# Mutating a nanobody against an HPt domain-containing protein

The starting design is a 120-residue nanobody that sits across helices and a loop of its target, an HPt domain-containing protein from Pseudoalteromonas ulvae.

Target sequence: MFEQTIVQQLKVDVGDELSKSLMNVFINESTKIVEQLLSLPIDDQQVILLSHSLKSSAKTYGALILGNLCEQIEMSAKAGDCDALSQAMADLPDIANKTFSQAIQFT

Starting nanobody: EVQLVESGGGLVQAGGSLRLSCAASGFTLSEATTYWYRQAPGKEREWVAAIYVGGGTSYADSVKGRFTISRDNSKNTVYLQMNSLKPEDTAVYYCNVVRKISEIYWASYWGQGTQVTVSS

Folding the sequences together gives this model.
């Protein structure tokens, strides 16, 4: 779920303790966004904003599988492609669960 | 134990109607989002409809105006009313329920599927 070179670079850049604190912030904010995405109608305008925000933070922390899924959600929502959007949303619970399970190990 | 049981499929002529049911046990459907998907042989799974925690609904363009998703909380069951059925609607229909378990975990449950066959 995570690119190890990105996670290691975070630890180098900011130190172990701050990197753990930042990973906790990522988990806390990202789980809120996932819950919102799973609770909103897929044609809600907030889907675009939430998926964009989660894509950006996921890629920053090296959660590239989650980040790529959020890009698919964002692009599908912008296009009004409900079939593509719904397929991507169907994958979100499993990918988010695996991502956050691994993210906890970095805290 | 959590279970989802789909029912209501069958063989119907084009223009006919069917009502699918997704009955849940072990948790409350009003606290979860329920999706209907379908998969025809040799094709990718296709989203059909959703009913969200707050009761809002969404539909795929291919079924808008023909299909209606609803939830009966007293029976802990979600329905898919399918009217004006076409041969293109022939597929196995699955309910999928996504439920928050904790702050960091969402369970996704799938029913076994129910066959819908629309003859011309």
């Amino acid at each position: 779920m995570f690119e190890q070179t990105i996670v290691q670079q975070l630890k180098v850049d900011v130190g172990d303790e701050l990197s753990k604190s930042l990973m906790n912030v990522f988990i806390n904010e990202s789980t809120k966004i996932v819950e919102q995405l799973l609770s909103l109608p897929i044609d809600d305008q907030q889907v675009i904003l939430l998926s964009h925000s989660l894509k950006s933070s996921a890629k920053t922390y090296g959660a590239l599988i989650l980040g790529n899924l959020c890009e698919q959600i964002e692009m599908s929502a912008k296009a009004g492609d409900c079939d593509a959007l719904s397929q991507a949303m169907a994958d979100l619970p499993d990918i988010a669960n695996k991502t956050f399970s691994q993210a906890i190990q970095f805290t | 134990e959590v279970q989802l049981v789909e029912s209501g499929g069958g063989l119907v002529q084009a223009g006919g109607s069917l009502r699918l049911s997704c009955a849940a046990s072990g948790f409350t459907l009003s606290e979860a989002t329920t999706y209907w998907y379908r998969q025809a042989p040799g094709k990718e799974r296709e989203w059909v409809a959703a009913i969200y925690v707050g009761g809002g609904t969404s539909y795929a363009d291919s079924v808008k105006g023909r299909f209606t998703i609803s939830r009966d909380n007293s029976k802990n069951t979600v329905y898919l009313q399918m009217n004006s059925l076409k041969p293109e609607d022939t597929a196995v229909y699955y309910c999928n329920v996504v439920r928050k378990i904790s702050e960091i975990y969402w369970a996704s449950y799938w029913g076994q599927g129910t066959q819908v066959t629309v003859s011309s």

Numbering is sequential along each chain, with no antibody scheme. In the binder's CDR3, W106 lies against target T31, V34, E35, L38 and F100, and K100 forms a salt bridge with target E35. T33 in CDR1 and Y52 in CDR2 hydrogen-bond to the target's backbone, while framework W47 rests on target I42, C82 and S86.

All structures and binding effects here are computed, not measured. Each mutant is made from and compared with the current lead, the best design so far.

## Y35L, Y52E and S58H

Binder Y35 grazes target L38, S58 skims target P41 to D43, and Y52 covers target L40 and P41 while bonding to the I42 backbone. Does the Y35L, Y52E, S58H mutant retain less predicted affinity than the starting design?

Yes, it retains less. H58 settles on target P41, but L35 has no lasting contact and E52 only brushes target S39. Losing the tyrosines' contacts is a plausible cause, though the mutations cannot be separated.

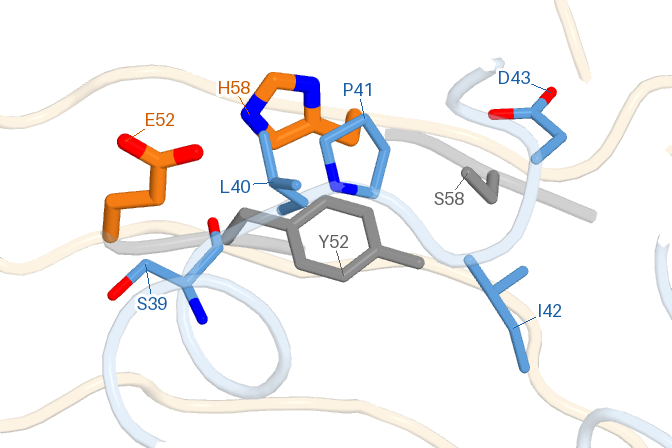
Y52E and S58H beside target S39 to D43, with old side chains gray, new ones orange and target residues blue. In every panel, a dashed line is a polar contact in that particular model; the text follows the consensus of the predictions, so the two can differ.

## T33V, I104T and Y105I

Binder T33 bonds to the target's L38 backbone, binder I104 meets target T31 and I104, and Y105 leans on target N97. Is predicted binding preserved, improved or reduced after T33V, I104T and Y105I?

It is greatly reduced. T104 meets target T31 and F100, and I105 stays on target N97. V33 has no hydroxyl to make the backbone bond, which may explain part of the loss.

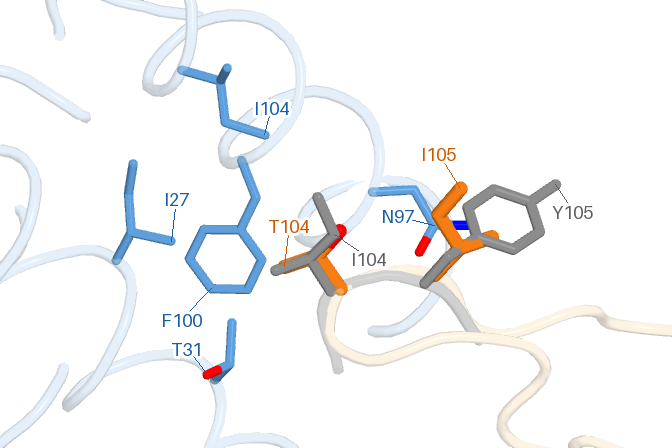
I104T and Y105I with target I27, T31, N97, F100 and I104.

## W106I

Binder W106 spreads across the target's helices from T31 to F100, and its backbone bonds to target N97. Is W106I predicted to improve on the current lead?

No, it is a large step backward. The mutant cannot be placed reliably on the target, so its contacts are unknown. Isoleucine is probably too small to replace the broad indole ring.

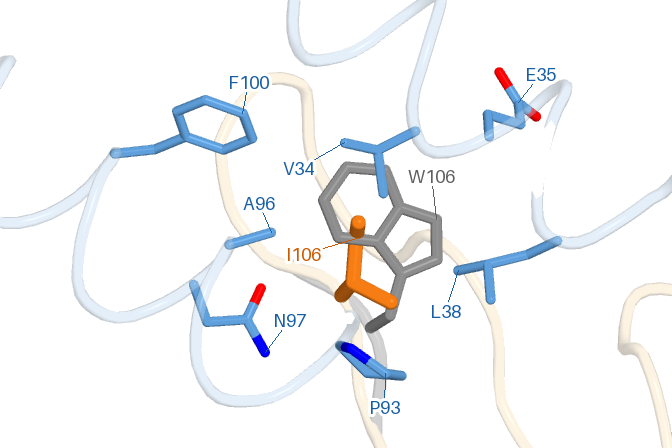
W106I with target residues including V34, E35, L38 and F100.

## E31K, T33V and Y52W

Binder E31 has no lasting contact, while T33 and Y52 bond to the target backbone at L38 and I42. What happens to predicted affinity with E31K, T33V and Y52W?

It falls. K31 stays unengaged, V33 merely grazes target L38, and W52 shifts onto target I42 and M89. The new packing may not repay the lost hydrogen bonds.

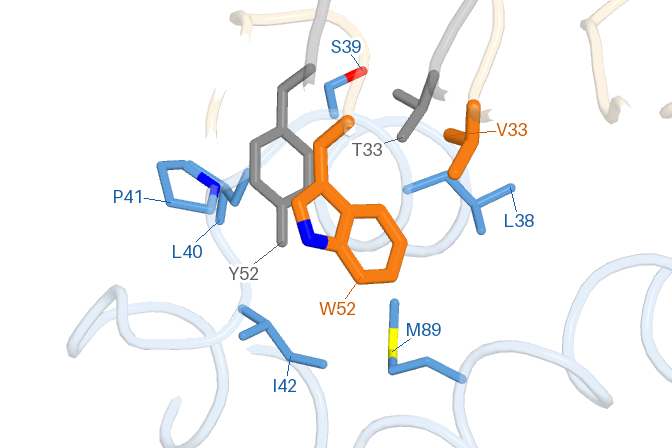
Y52W and T33V with target L38 to I42 and M89.

## Y105Q

Binder Y105 rests against target N97. Does the Y105Q mutant retain less predicted affinity than the current lead?

No, it holds more and becomes the lead. Q105 keeps that contact and adds a hydrogen bond to target S101, while binder S108 settles on target P93. A flexible amide seems to suit this polar patch better than a ring.

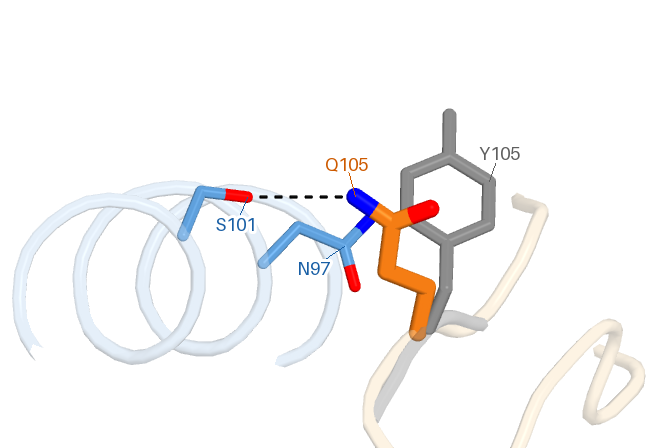
Y105Q with target N97 and S101.

## A32S

Binder A32 makes no consistent contact with the target. Is modelled binding preserved, improved or reduced following A32S?

It is roughly preserved, and the mutation is not kept. S32 finds no partner either, which probably explains the lack of effect.

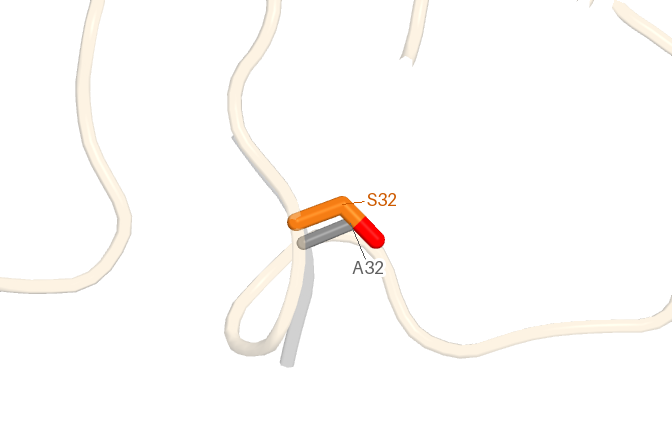
A32S, with no target residue near enough to draw.

## S58R, E103S and S108T

Binder S58 skims target P41 to D43, E103 grazes target T31, and S108 rests on target P93. Are S58R, E103S and S108T together predicted to be an improvement?

Yes, and all three join the lead. R58 forms a salt bridge with target D44, while S103 and T108 touch the target only lightly. Binder Y52 gains contact with target S39, though framework Y37 and W47 lose contacts. Adding a positive charge and removing a negative one may suit this acidic surface, but no mutation is tested alone.

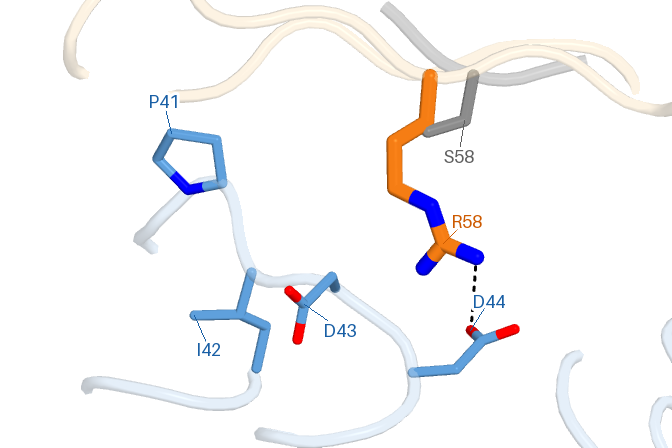
S58R with target P41, I42, D43 and D44.

## T33V, R58S and Q105Y

Binder T33 bonds to the target's L38 backbone, R58 pairs with target D44, and Q105 bonds to target S101 and the N97 backbone. What happens to computed affinity with T33V, R58S and Q105Y?

It drops. V33 brushes target L38, S58 lies on target I42 and Y105 on target N97. All those polar links are gone, which is the likely cost.

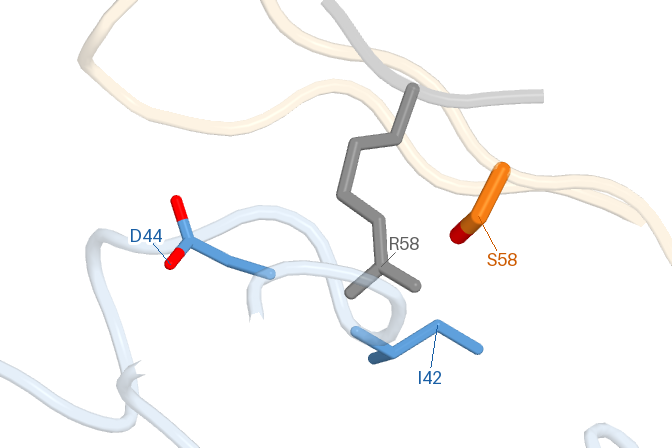
R58S with target I42 and D44.

## V53N

Binder V53 shares a backbone-to-backbone hydrogen bond with target S39. Does the V53N mutant retain less predicted affinity than the current lead?

Yes, it retains less. N53 only skims target S39 and L40, without the bond. Valine's branched side chain may help hold the backbone in position.

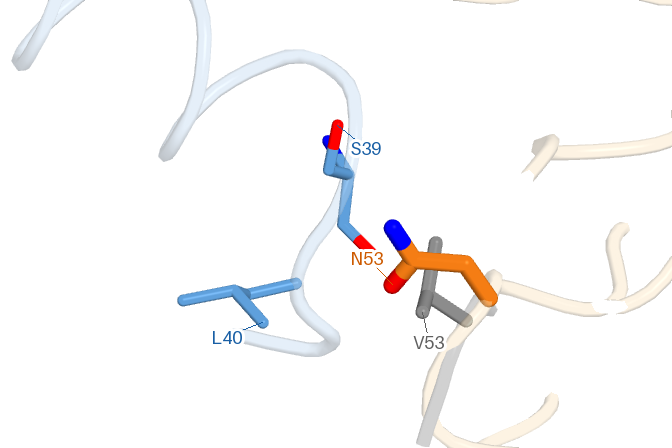
V53N with target S39 and L40.

## Y52W, V53L and S103A

Binder Y52 now covers target S39 to P41, V53 bonds to target S39, and S103 grazes target T31. Is predicted binding preserved, improved or reduced after Y52W, V53L and S103A?

It is sharply reduced. W52 and A103 keep their predecessors' contacts, but L53 comes away from the target. That again suggests the backbone bond matters, although the other mutations may contribute.

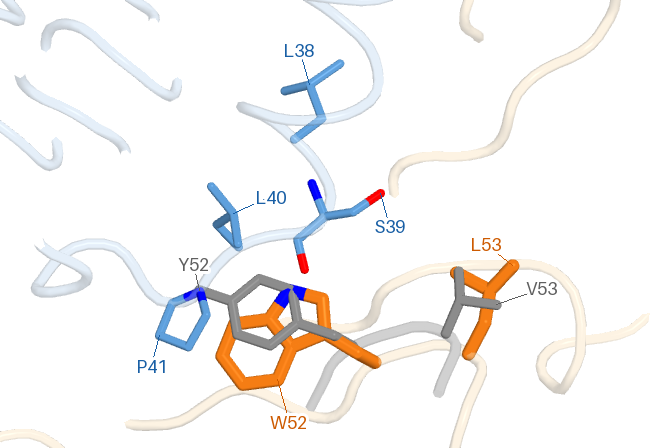
Y52W and V53L with target L38 to P41.

## T33L, R58K and S103Y

Binder T33 bonds to the target's L38 backbone, R58 pairs with target D44, and S103 brushes target T31. Is the T33L, R58K, S103Y mutant predicted to beat the current lead?

No, it falls far behind. L33 lies against target L38 and S39, K58 against target P41, and Y103 hydrogen-bonds to target N28. These gains apparently cannot replace the backbone bond and the salt bridge.

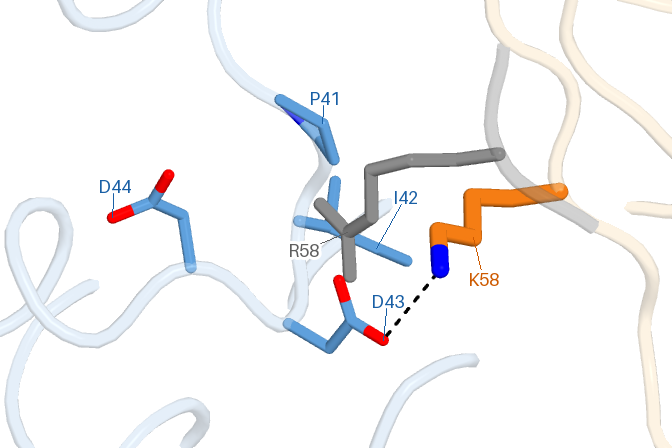
R58K with target P41 to D44.

## Y52F, S103G and T108G

Binder Y52 spans target S39 to P41, while S103 and T108 lightly touch target T31 and P93, respectively. What happens to expected affinity with Y52F, S103G and T108G?

It falls steeply. F52 keeps only target L40, G103 still grazes target T31, and G108 loses contact. The missing hydroxyl may unseat the ring, and the glycines may loosen CDR3.

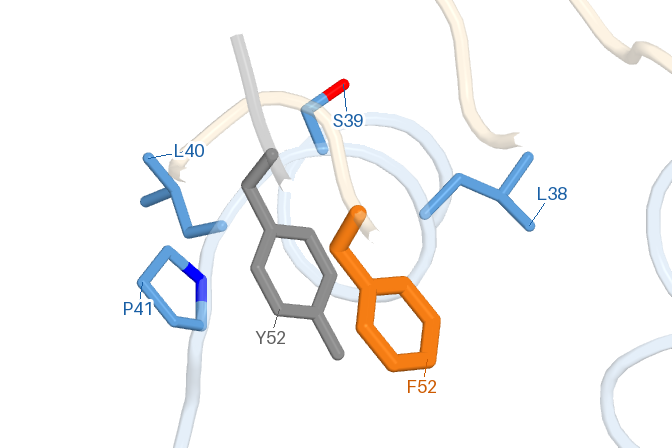
Y52F with target L38 to P41.

## A32S, T33N and I101Q

Binder A32 and I101 have no lasting contacts, and T33 bonds to the target's L38 backbone. Does the A32S, T33N, I101Q mutant retain less predicted affinity than the current lead?

No, it holds more, and all three mutations carry forward. N33 bonds to the backbones of target L38 and S39, while S32 and Q101 stay unengaged. Binder Y37 and W47 regain contacts, and R58 trades target D44 for D43. Since A32S was neutral earlier, the N33 amide is the likeliest contributor, but I101Q cannot be excluded.

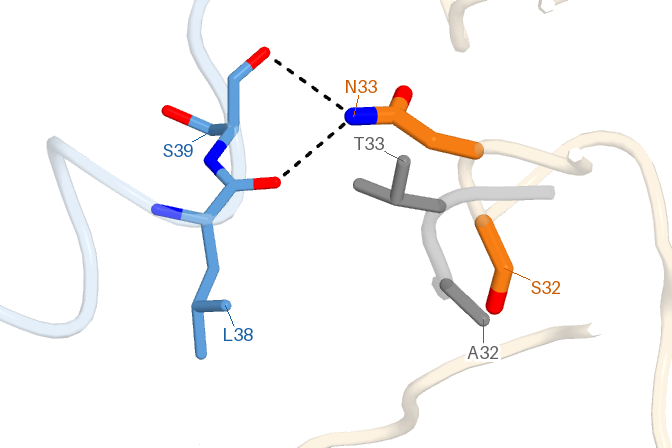
T33N and A32S with target L38 and S39.

## N33T, Y52T and W106Q

Binder N33 bonds to target L38 and S39, Y52 holds target L40 to I42, and W106 covers the patch around target V34 and F100. Is modelled binding preserved, improved or reduced after N33T, Y52T and W106Q?

It is greatly reduced, and the nanobody sits differently. T33 bonds to target E35, T52 meets target L38, and Q106 moves to target I27 and I104. Removing both aromatic rings probably leaves the original pose unanchored.

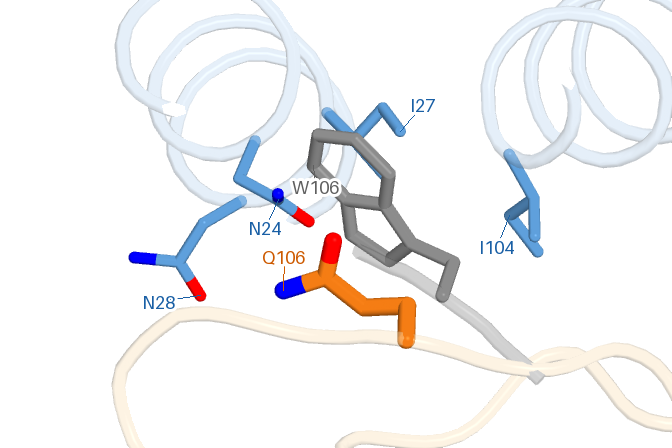
W106Q with target N24, I27, N28 and I104, the old binder laid onto the new pose.

## I104L

Binder I104 rests on the target's T31, F100 and I104. Is I104L predicted to improve on the current lead?

No, the two are roughly equal, and isoleucine stays. L104 keeps target T31 and I104 but loses F100. This spot seems to tolerate a differently branched hydrophobic side chain.

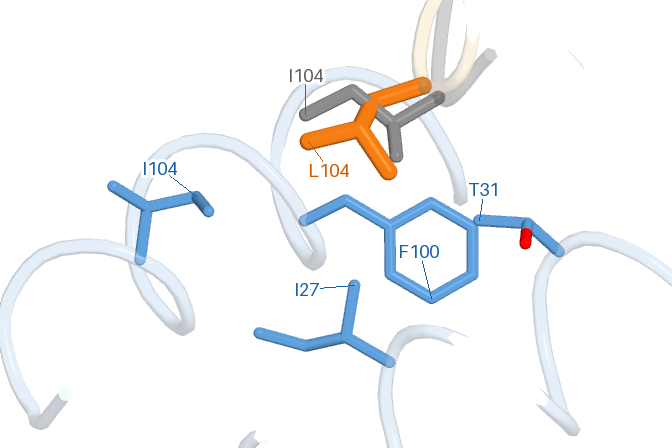
Binder I104L with target I27, T31, F100 and I104.

## Y35F

Binder Y35 only grazes target L38. What happens to predicted affinity when Y35F is introduced?

It falls a long way. F35 has no lasting contact, and hydrogen bonds vanish between binder N33 and target S39 and between binder W47 and target D83. The tyrosine's own contact does not explain so large a loss; its hydroxyl may help position its neighbours.

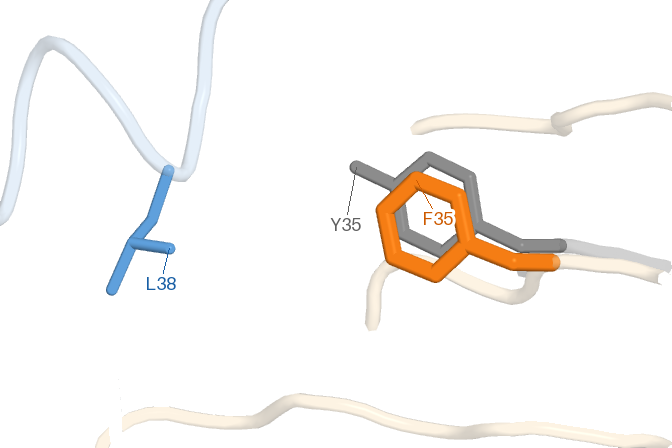
Y35F with target L38.

## W106F

Binder W106 covers target T31, V34, E35, L38, A96 and F100. Does the W106F mutant retain less computed affinity than the current lead?

Yes, it retains less. F106 keeps the contacts from target T31 to L38 and its backbone bond to target N97, but misses A96 and F100. The smaller ring seems unable to span the whole patch.

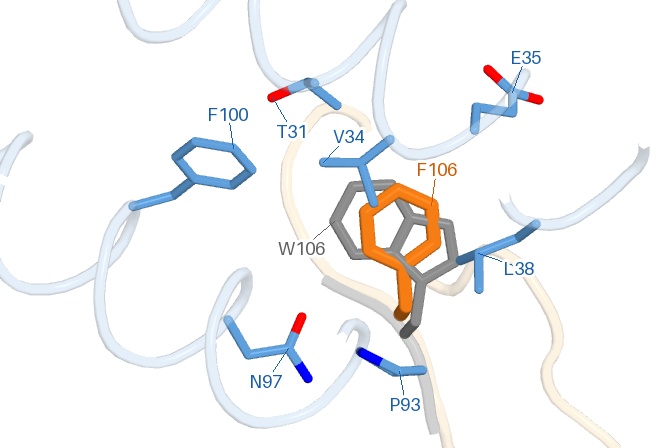
W106F with target residues including T31, V34, E35, L38 and F100.

## Y52D

Binder Y52 lies over target L40 and P41 and bonds to the I42 backbone. Is predicted binding preserved, improved or reduced following Y52D?

It is much reduced. D52 keeps the bond and touches target P41 and I42, but leaves L40, and binder Y37, R45 and W47 lose contacts. The ring's packing probably matters, and a negative charge may be unwelcome near target D43 and D44.

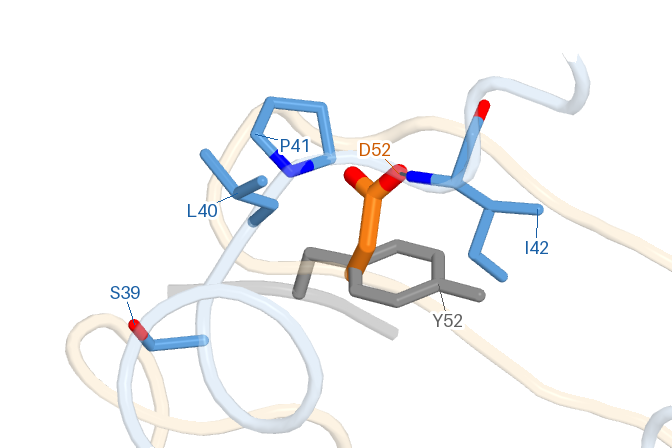
Y52D with target S39 to I42.

## The best design

The best design carries A32S, T33N, S58R, I101Q, E103S, Y105Q and S108T. It is predicted to bind far better than the starting nanobody, and its interface is modelled with confidence.

Final sequence: EVQLVESGGGLVQAGGSLRLSCAASGFTLSESNTYWYRQAPGKEREWVAAIYVGGGTRYADSVKGRFTISRDNSKNTVYLQMNSLKPEDTAVYYCNVVRKQSSIQWATYWGQGTQVTVSS

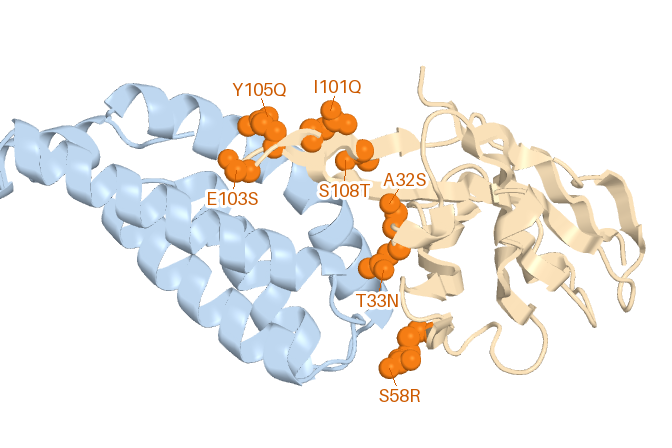
The whole final complex, with the target pale blue, the binder pale orange and side chains that differ from the start as orange spheres.

## What this target wants from a binder

The predictions favor two aromatic anchors on the binder: tryptophan at 106, reaching from target V34 and L38 to F100, and tyrosine at 52, over target L40 and P41. They also favor keeping binder Y35 and V53, apparently as supports, and either isoleucine or leucine at 104.

Around these, they favor polar partners. Glutamine at binder position 105 suits target N97 and S101. Asparagine at 33 meets the target backbone at L38 and S39, and arginine at 58 meets the target's acidic D43 or D44, though both were tested only alongside other mutations. Binder Y37, R45, W47, V98 and K100 complete the modelled interface but were never varied.

The predictions argue against shrinking either anchor, placing an acid at 52, removing the hydroxyl at 35, or disturbing the backbone bond at 53. Every mutant with a purely hydrophobic residue at 33 also fares worse, always in combination, which suggests keeping a hydrogen-bond donor there.